The target is a DUF2141 domain-containing protein from Alphaproteobacteria, and the binder is a nanobody of 116 residues. Every structure and every verdict below comes from computation: models generate the complexes and a calculation scores their interfaces, so nothing here is measured.

Target sequence: MTRSIFYSVLAALAFSAPALADGIALTVEGVRNANGKLLIIVFDDANAFDTLDMTKAVDYAEVPAKQGAVQHEFKALNKGPYAVLALHDENGDQNLNMEGEQLLEGIGASGVPTPEFDTDFAAASVMPGDVSISLYYDK

Starting nanobody: EVQLQASGGGLVQAGGSLRLSCAASRSITNPLLMGWYRQAPGKQRELVASILFSGRTNYPDSVKGRFAISRDNAENTVYLQMNSLKPEDTAVYYCNTVTATFEQFWGQGTQVTVSS

The two are predicted to dock like this:
């Protein structure tokens, strides 16, 4: 007498809940080249953001540039809302690189997908989690 | 070295106008932002006006509609036109600049006194 044993394989479906990252998991997209670095500033205050007051920033990072996308984590930023700014500083000088009125350096802000760096804190506000910024270059 | 030279303060009667100017040194020709702040005795320094490299301006409600910031790129100078002045506008006024590397530099203050 042969006994047939059927093993039922219960595949446990692991539901991958969306990972709520501790703090901000930032992706800066549209980085034109690997020259220099990205300067990244985080504010949690409208007046500080609107005046770019670094003494009131809640976090800051300098990250090596690479073409395409750059990632950085701000693990301590768990409250929000935050506004995040990124600038591609290709040559490290204190002046924006301009050709006439056209910006040659990449700039972007959270919450605003447009190519313009003309935003306020409310429009730039994001909560902790995955955040994307697209850099804008006029040329 | 960055140097900011603020001028144009003085004594003016309520309802009057005053124009402040702040010339930046030639080493800062393309800042991200320029601004004007004020500080009255016993009070914290507060923003009065700011202008981004894009030309966008920002004002607190206390001066909105009365003050206007502008910039002359050829003269590397930022201006504050102050109209309909009130005694509450009496303060030392400071200009600043925020560079492309997010560094701040401040000018010397200029006194504005508005008499009733």
């Amino acid at each position: 007498m042969t006994r047939s044993i059927f093993y039922s394989v219960l595949a446990a479906l692991a539901f991958s809940a969306p990972a709520l990252a501790d703090g901000i998991a930032l992706t800066v997209e549209g980085v034109r080249n690997a020259n220099g670095k990205l300067l990244i500033i985080v504010f949690d205050d409208a007046n500080a953001f609107d005046t770019l007051d670094m003494t009131k920033a809640v976090d800051y990072a300098e990250v090596p540039a690479k073409q395409g996308a750059v990632q950085h984590e701000f693990k301590a930023l768990n409250k929000g809302p935050y506004a995040v700014l990124a600038l591609h500083d290709e040559n490290g000088d204190q002046n924006l690189n301009m050709e006439g009125e056209q910006l040659l350096e990449g700039i972007g802000a959270s919450g605003v997908p447009t190519p313009e760096f003309d935003t306020d804190f409310a429009a730039a506000s994001v909560m902790p989690g995955d955040v994307s910024i697209s850099l804008y270059y006029d040329k | 070295e960055v140097q900011l030279q603020a001028s144009g303060g003085g004594l003016v009667q309520a309802g009057g106008s005053l124009r402040l100017s702040c010339a930046a040194s030639r080493s800062i020709t393309n800042p991200l932002l320029m601004g004007w702040y004020r500080q009255a005795p016993g009070k914290q320094r507060e923003l009065v006006a700011s202008i981004l490299f894009s030309g966008r301006t920002n004002y607190p409600d206390s001066v909105k509609g009365r003050f206007a910031i502008s910039r002359d790129n050829a003269e590397n100078t930022v201006y504050l036109q102050m109209n309909s002045l009130k005694p509450e506008d009496t303060a030392v006024y400071y200009c600043n600049t925020v560079t492309a590397t997010f560094e701040q530099f401040w000018g010397q203050g200029t006194q504005v006194t508005v008499s009733s």

The starting design sets all three of its variable loops (CDRs) on the target. In CDR1, the binder's Asn30 hydrogen-bonds with the target's Asn95 and Leu96, while Leu32 and Leu33 rest near the target's Leu52. In CDR2, Phe53 sits among Leu96, Leu103, Ile107 and Phe117, and Arg56 pairs with Asp118. In CDR3, Ala100 lies along Gln94 to Leu96, and Phe102 fills a greasy patch of Leu39, Ile41, Met54 and Leu87. This design is the first running best.

## Mutant 1: Ala100Arg with Phe102Tyr

Both changes are in CDR3. Ala100 shares a backbone-to-backbone hydrogen bond with the target's Gln94 and touches Asn95 and Leu96; Phe102 fills the greasy patch. The double mutant falls far behind in the prediction, and the running best stays. The model settles on no reliable placement for either new side chain, so the contacts cannot say which change does the harm.

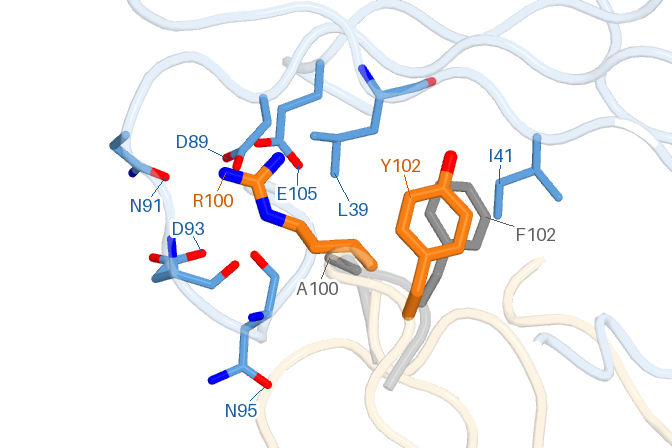
Ala100Arg and Phe102Tyr, laid onto the earlier design's pose, with old side chains gray, new ones orange, and target residues including Leu39, Ile41 and Asn95 blue. In every panel, a dashed line is a polar contact in that particular model; the text goes by what most predictions agree on, which may be fewer bonds.

## Mutant 2: Phe102Tyr

Here the ring change stands alone. Phe102 lies against the target's Leu39, Ile41, Met54 and Leu87. The mutant is less likely to bind, by the model, and the starting design remains the running best. Tyr102 has no dependable pose. A plausible reason is that its added hydroxyl is poorly suited to such nonpolar surroundings.

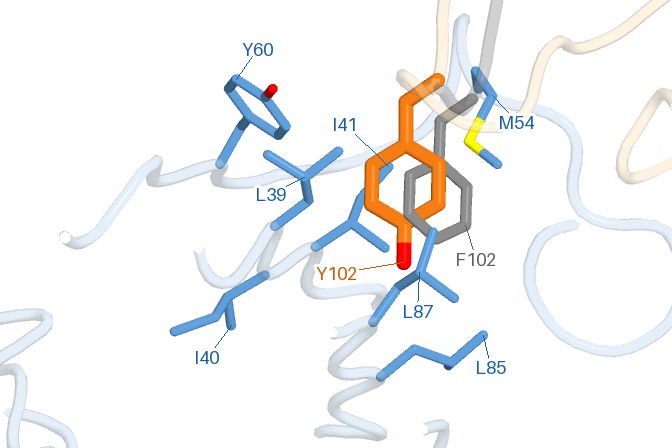
Phe102Tyr beside the target's Leu39, Ile41, Met54, Tyr60 and Leu87.

## Mutant 3: Leu52Arg

Leu52, in CDR2, only grazes the target's Leu52, Phe117 and Asp118. Replacing it with arginine is predicted to stabilize the complex by a large margin, and this mutant becomes the running best. The side chain of Arg52 now hydrogen-bonds to the backbone of Phe49. Elsewhere, some CDR1 contacts with Asn95 are lost, though Thr29 gains one, and Thr101 now touches Leu39. The likely reason is that a long, positively charged side chain suits a surface holding Asp50 and Asp118 better than an underused greasy one.

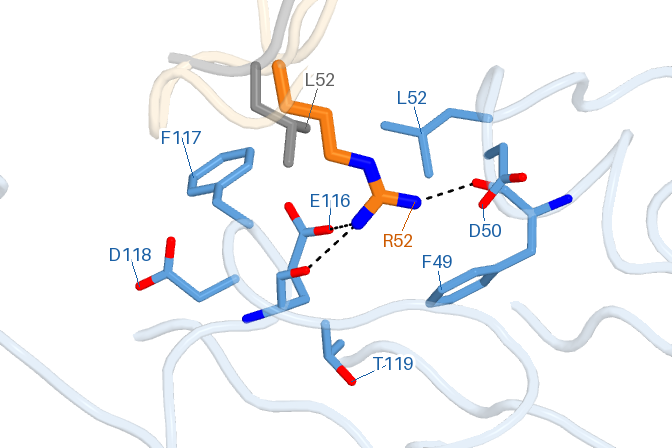
Leu52Arg beside the target's Phe49, Asp50, Phe117 and Asp118.

## Mutant 4: Ala100Arg

With Arg52 in place, Ala100 still shares its backbone hydrogen bond with Gln94 and touches Asn95 and Leu96. Arginine at position 100 is strongly disfavored by the calculation, so the running best holds. No trustworthy pose emerges for Arg100. Bulk is the probable problem: alanine is tiny, and arginine needs far more room.

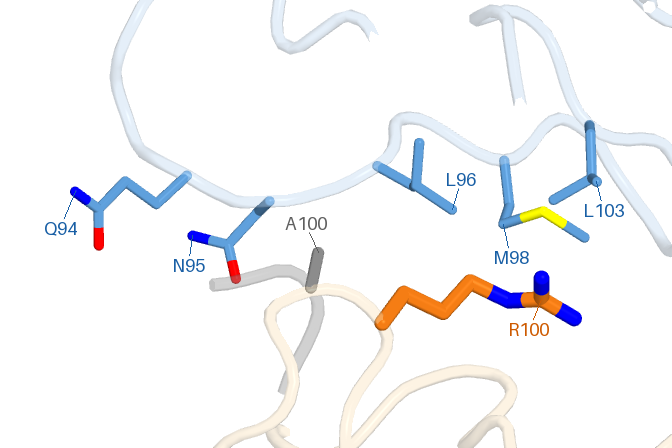
Ala100Arg beside the target's Gln94, Asn95, Leu96, Met98 and Leu103.

## Mutant 5: Leu33Ile

Leu33, in CDR1, rests on the target's Thr51 and Leu52. Isoleucine is just as greasy and about the same size, but it branches closer to the backbone. Predicted affinity is much lower, and the running best is unchanged. Since Ile33 has no reliable pose, its contacts explain nothing; the difference in shape is the natural suspect.

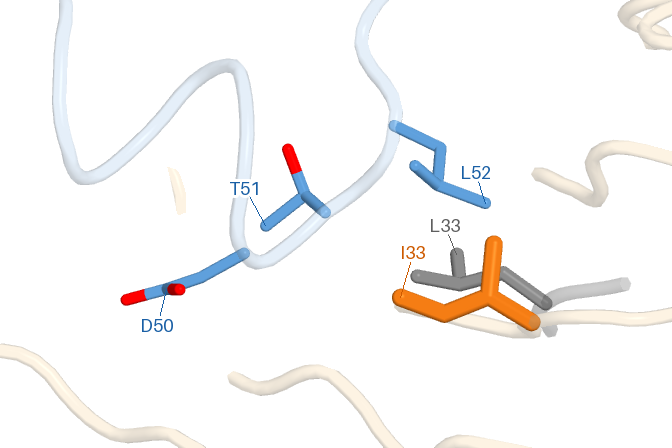
Leu33Ile beside the target's Asp50, Thr51 and Leu52.

## Mutant 6: Phe102Met

In the running best, Phe102 touches the target's Leu39 and Ile41. Methionine keeps the position greasy but removes the ring. The mutant comes out far behind in the prediction and is not carried forward. Met102 does find company, touching Ile41, Leu52, Met54 and Leu87, while Thr29 and Asn30 lose hydrogen bonds in CDR1. Local contact alone therefore does not account for the drop; the loss of a flat, rigid aromatic ring may.

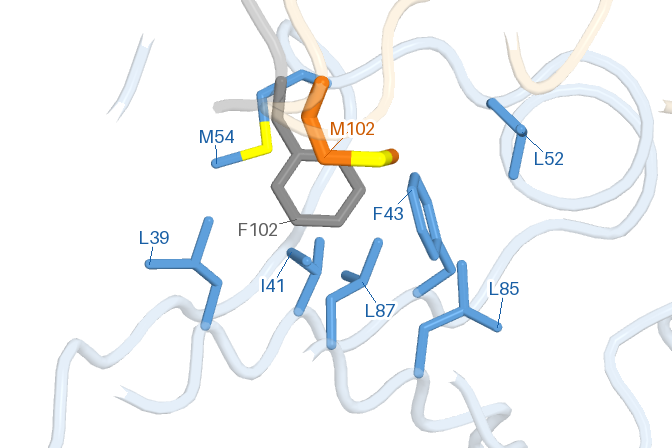
Phe102Met beside the target's Leu39, Ile41, Leu52, Met54 and Leu87.

## Mutant 7: Ser27Asp with Ser54Thr

Ser27, in CDR1, sits at the edge of the target's Asn95 with little real contact. Ser54, in CDR2, lies against Asp118. Together the two changes are favored by the calculation, by a plain margin, and the pair becomes the running best. Thr54 touches Phe117 as well as Asp118 and hydrogen-bonds to Asp118. At position 27 the new hydrogen bond to Asn95 comes from the backbone, not from the new acidic group. Threonine's extra methyl, beside Phe117, offers a likely benefit, but the two changes are never separated, so neither can claim the gain.

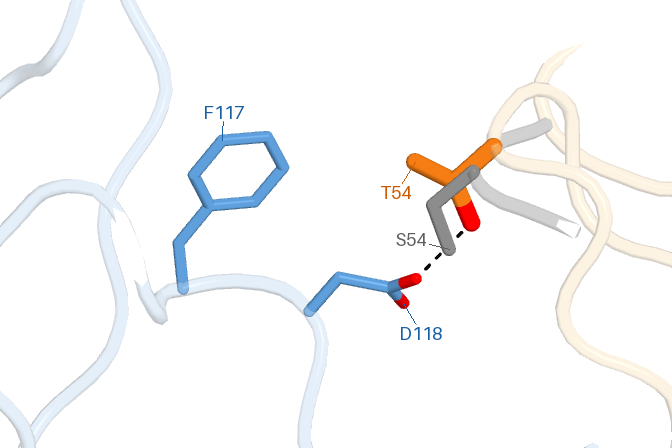
Ser54Thr beside the target's Phe117 and Asp118.

## Mutant 8: Ala100Arg

The arginine is now tried on the new running best, where Ala100 pairs with Gln94 through the backbone and touches Gln94, Asn95 and Leu96. The mutant is predicted to destabilize the complex, so alanine stays. Arg100 has a readable pose this time: its backbone pairs with Leu96 and its side chain lies on Met98. Meanwhile Asp27 and Thr29 lose their backbone hydrogen bonds to Asn95, and Ile28 leaves Gln94. The larger residue probably displaces its surroundings.

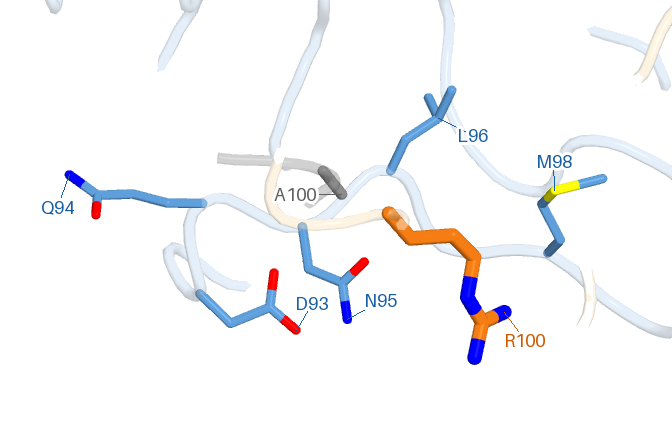
Ala100Arg beside the target's Asp93, Gln94, Asn95, Leu96 and Met98.

## Mutant 9: Thr101Met with Glu103His

Both positions are in CDR3. Thr101 touches the target's Leu39, and Glu103 hydrogen-bonds to Gln94. Predicted affinity is lower for the pair, and the running best stands. Met101 reaches Asp93 and Gln94 as well as Leu39, whereas His103 finds no steady partner. Backbone hydrogen bonds from Asp27 and Asn30 to Asn95 also vanish. The lost bond at position 103 may matter, but the pair does not isolate it.

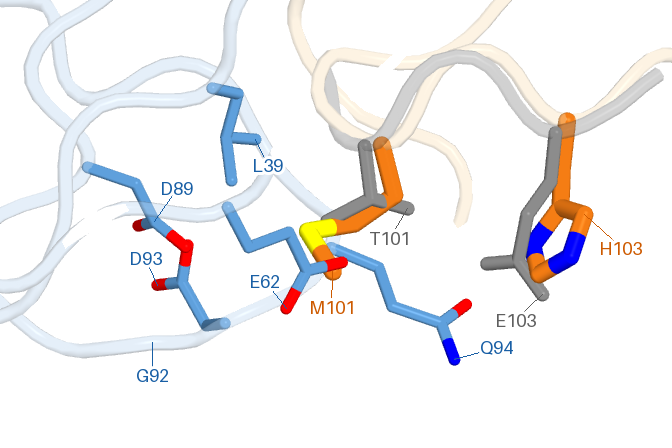
Thr101Met and Glu103His beside the target's Leu39, Asp93 and Gln94.

## Mutant 10: Gln104Lys

Gln104, in CDR3, hydrogen-bonds to the target's Asp53. Lysine brings a positive charge to that acidic partner. By the model, this mutant is less likely to bind than the running best, which remains. Lys104 does form a salt bridge with Asp53, while Asn30 loses its packing on Asn95. The contacts do not really explain the result; evidently a new salt bridge need not raise the predicted affinity.

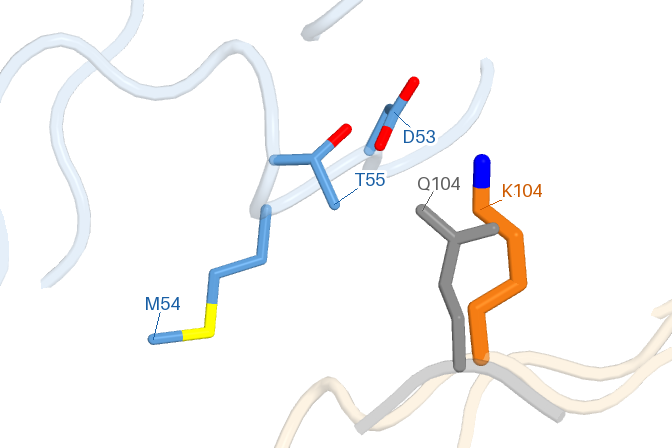
Gln104Lys beside the target's Asp53, Met54 and Thr55.

## Mutant 11: Thr29Gly

Thr29, in CDR1, gives a backbone hydrogen bond to the target's Asn95. Glycine removes the side chain altogether. The change is predicted to destabilize the complex severely, and threonine is kept. Gly29 hardly meets Asn95, and neighboring Asp27, Ile28 and Asn30 lose contacts too. Glycine still has a backbone, so the likely trouble is its flexibility, which could loosen the loop.

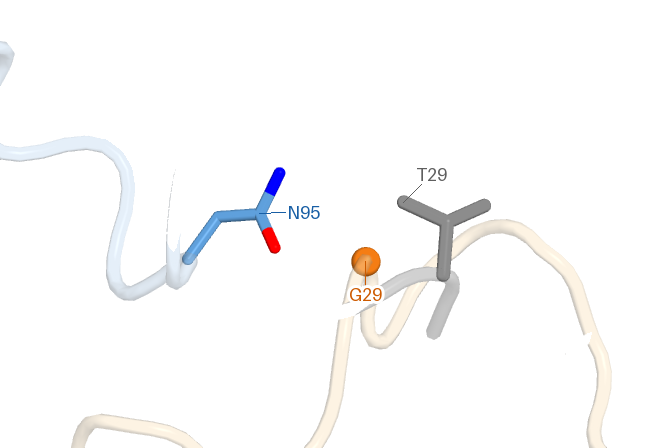
Thr29Gly beside the target's Asn95, with the old binder laid onto the new pose.

## Mutant 12: Asn30Leu

Asn30, in CDR1, hydrogen-bonds with the target's Asn95 and Leu96 through both backbone and side chain, and also touches Met98. Leucine is similar in size but nonpolar. The calculation strongly disfavors it, leaving the running best in place. Leu30 keeps only the contact with Met98. The simplest reading is that a greasy side chain cannot replace asparagine's hydrogen bond to the backbone of Leu96.

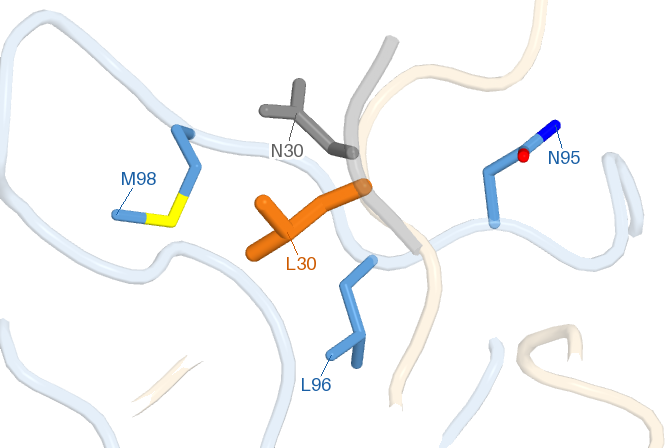
Asn30Leu beside the target's Asn95, Leu96 and Met98.

## Mutant 13: Arg56Tyr

Arg56, in CDR2, lies over the target's Asp118 and Thr119. Tyrosine there comes out behind in the prediction, and arginine is retained. Tyr56 covers the same two residues and adds a hydrogen bond to the backbone of Asp120, yet nearby Arg52 loses its salt bridge with Asp118. A probable cost is the loss of a positive charge beside acidic residues.

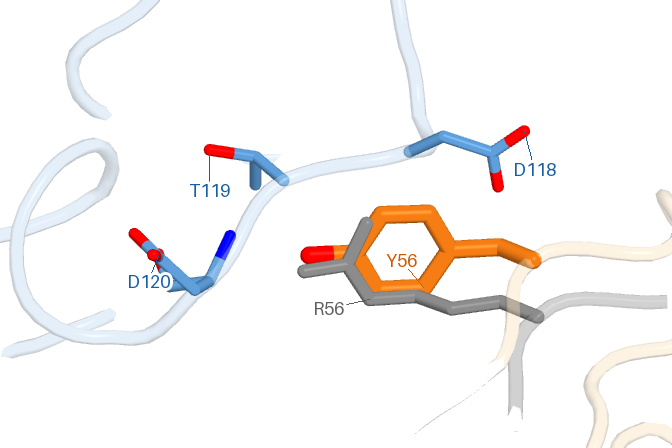
Arg56Tyr beside the target's Asp118, Thr119 and Asp120.

## Mutant 14: Ala100Arg with Gln104Lys

Two changes already seen singly are now joined. Ala100 pairs with Gln94 and touches Asn95 and Leu96; Gln104 hydrogen-bonds to Asp53. The combination has lower predicted affinity than the running best and is dropped. Arg100 reaches Met98, and Lys104 makes a salt bridge with Asp53, but CDR1 again loses contacts with Gln94 and Asn95. Crowding by Arg100 fits this pattern.

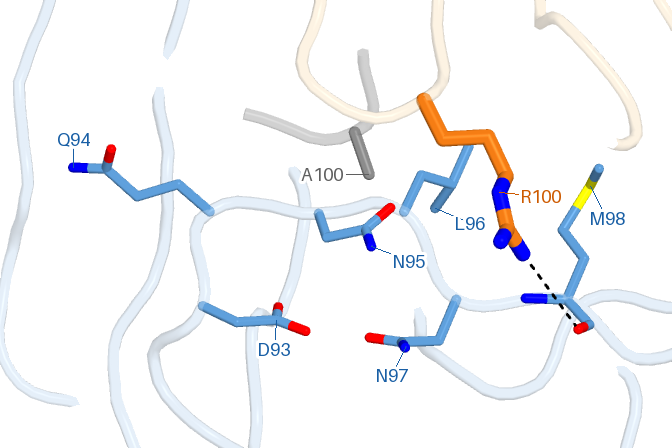
Ala100Arg beside the target's Gln94, Asn95, Leu96 and Met98.

## Mutant 15: Ala100Arg with Phe102Tyr

This pair returns on the improved background, where Ala100 meets Gln94, Asn95 and Leu96, and Phe102 touches Leu39 and Ile41. It is much less likely to bind, by the model, and the running best persists. Arg100 hydrogen-bonds to Asn95 and Leu96, but Tyr102 leaves Leu39 and Ile41 for Met54, and CDR1 loosens from Gln94 and Asn95. New polar bonds apparently do not repay the lost fit.

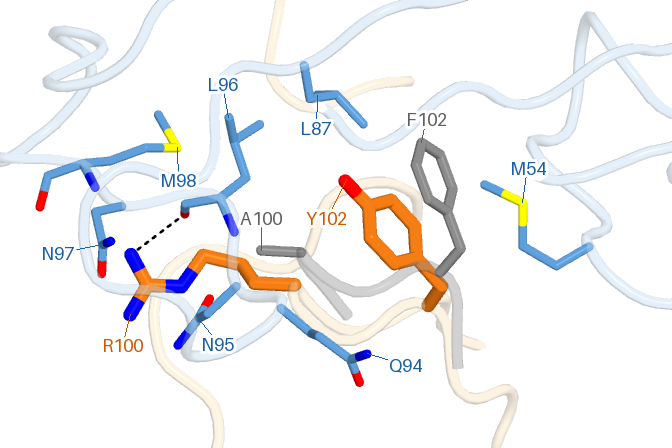
Ala100Arg and Phe102Tyr beside the target's Met54, Leu87, Asn95, Leu96 and Met98.

## Mutant 16: Ser50Arg

Ser50, in CDR2, makes only slight contact with the target's Asp50 and Thr51. Arginine adds length and positive charge near that aspartate. The change falls far behind in the prediction, so serine remains. Arg50 has no dependable pose. Its bulk, in place of a small residue, is a reasonable suspect.

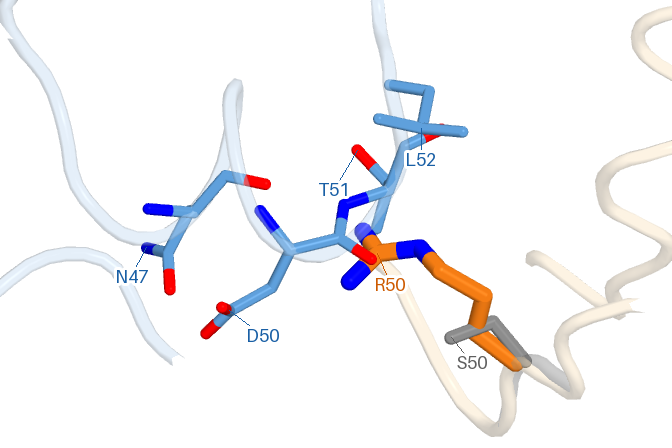
Ser50Arg, laid onto the earlier design's pose, beside the target's Asn47, Asp50, Thr51 and Leu52.

## Mutant 17: Phe102Tyr with Gln104Lys

Phe102 touches the target's Leu39 and Ile41, and Gln104 hydrogen-bonds to Asp53. Changing both is disfavored by the calculation, and the running best is kept. Tyr102 lies against Leu39, Ile41, Met54 and Tyr60, and Lys104 forms its salt bridge with Asp53. These contacts look ample, so they do not explain the result.

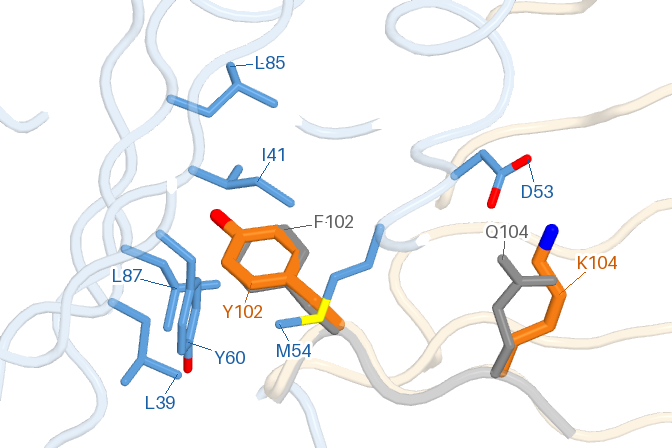
Phe102Tyr and Gln104Lys beside the target's Leu39, Ile41, Asp53, Met54 and Tyr60.

## The best design and what the target wants

The overall best is the mutant carrying Leu52Arg, Ser27Asp and Ser54Thr. It is predicted to bind far better than the start, with moderate confidence in its modelled interface.

Final nanobody: EVQLQASGGGLVQAGGSLRLSCAASRDITNPLLMGWYRQAPGKQRELVASIRFTGRTNYPDSVKGRFAISRDNAENTVYLQMNSLKPEDTAVYYCNTVTATFEQFWGQGTQVTVSS

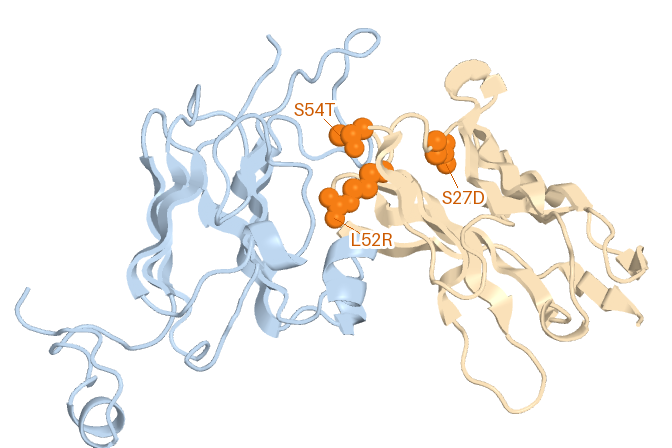
The whole final complex, with the target pale blue, the binder pale orange, and the side chains that differ from the start shown as orange spheres.

The predictions favor a binder that matches each part of this surface. Around the target's Phe49 and Asp118, they favor arginine at binder position 52, the clearest single gain, and arginine rather than tyrosine at 56. Threonine at 54 and aspartate at 27 are favored only as a pair.

Along Asn95 and Leu96, CDR1 does best with asparagine at 30 and threonine at 29; leucine and glycine, respectively, cost a great deal. Against Thr51 and Leu52, leucine at 33 is preferred to isoleucine. In the greasy patch around Leu39 and Ile41, phenylalanine at 102 outdoes methionine, and tyrosine trails wherever it appears, though only one of its trials tests it alone.

Small residues are favored at 100 and 50, where arginine always comes out behind. Glutamine at 104 is preferred to lysine despite the salt bridge lysine makes. Positions 101 and 103 were changed only together, so their separate needs stay open. The broad lesson is to avoid adding charge or bulk merely because an acidic residue is near: in these predictions it pays at position 52, but not at 50 or 104.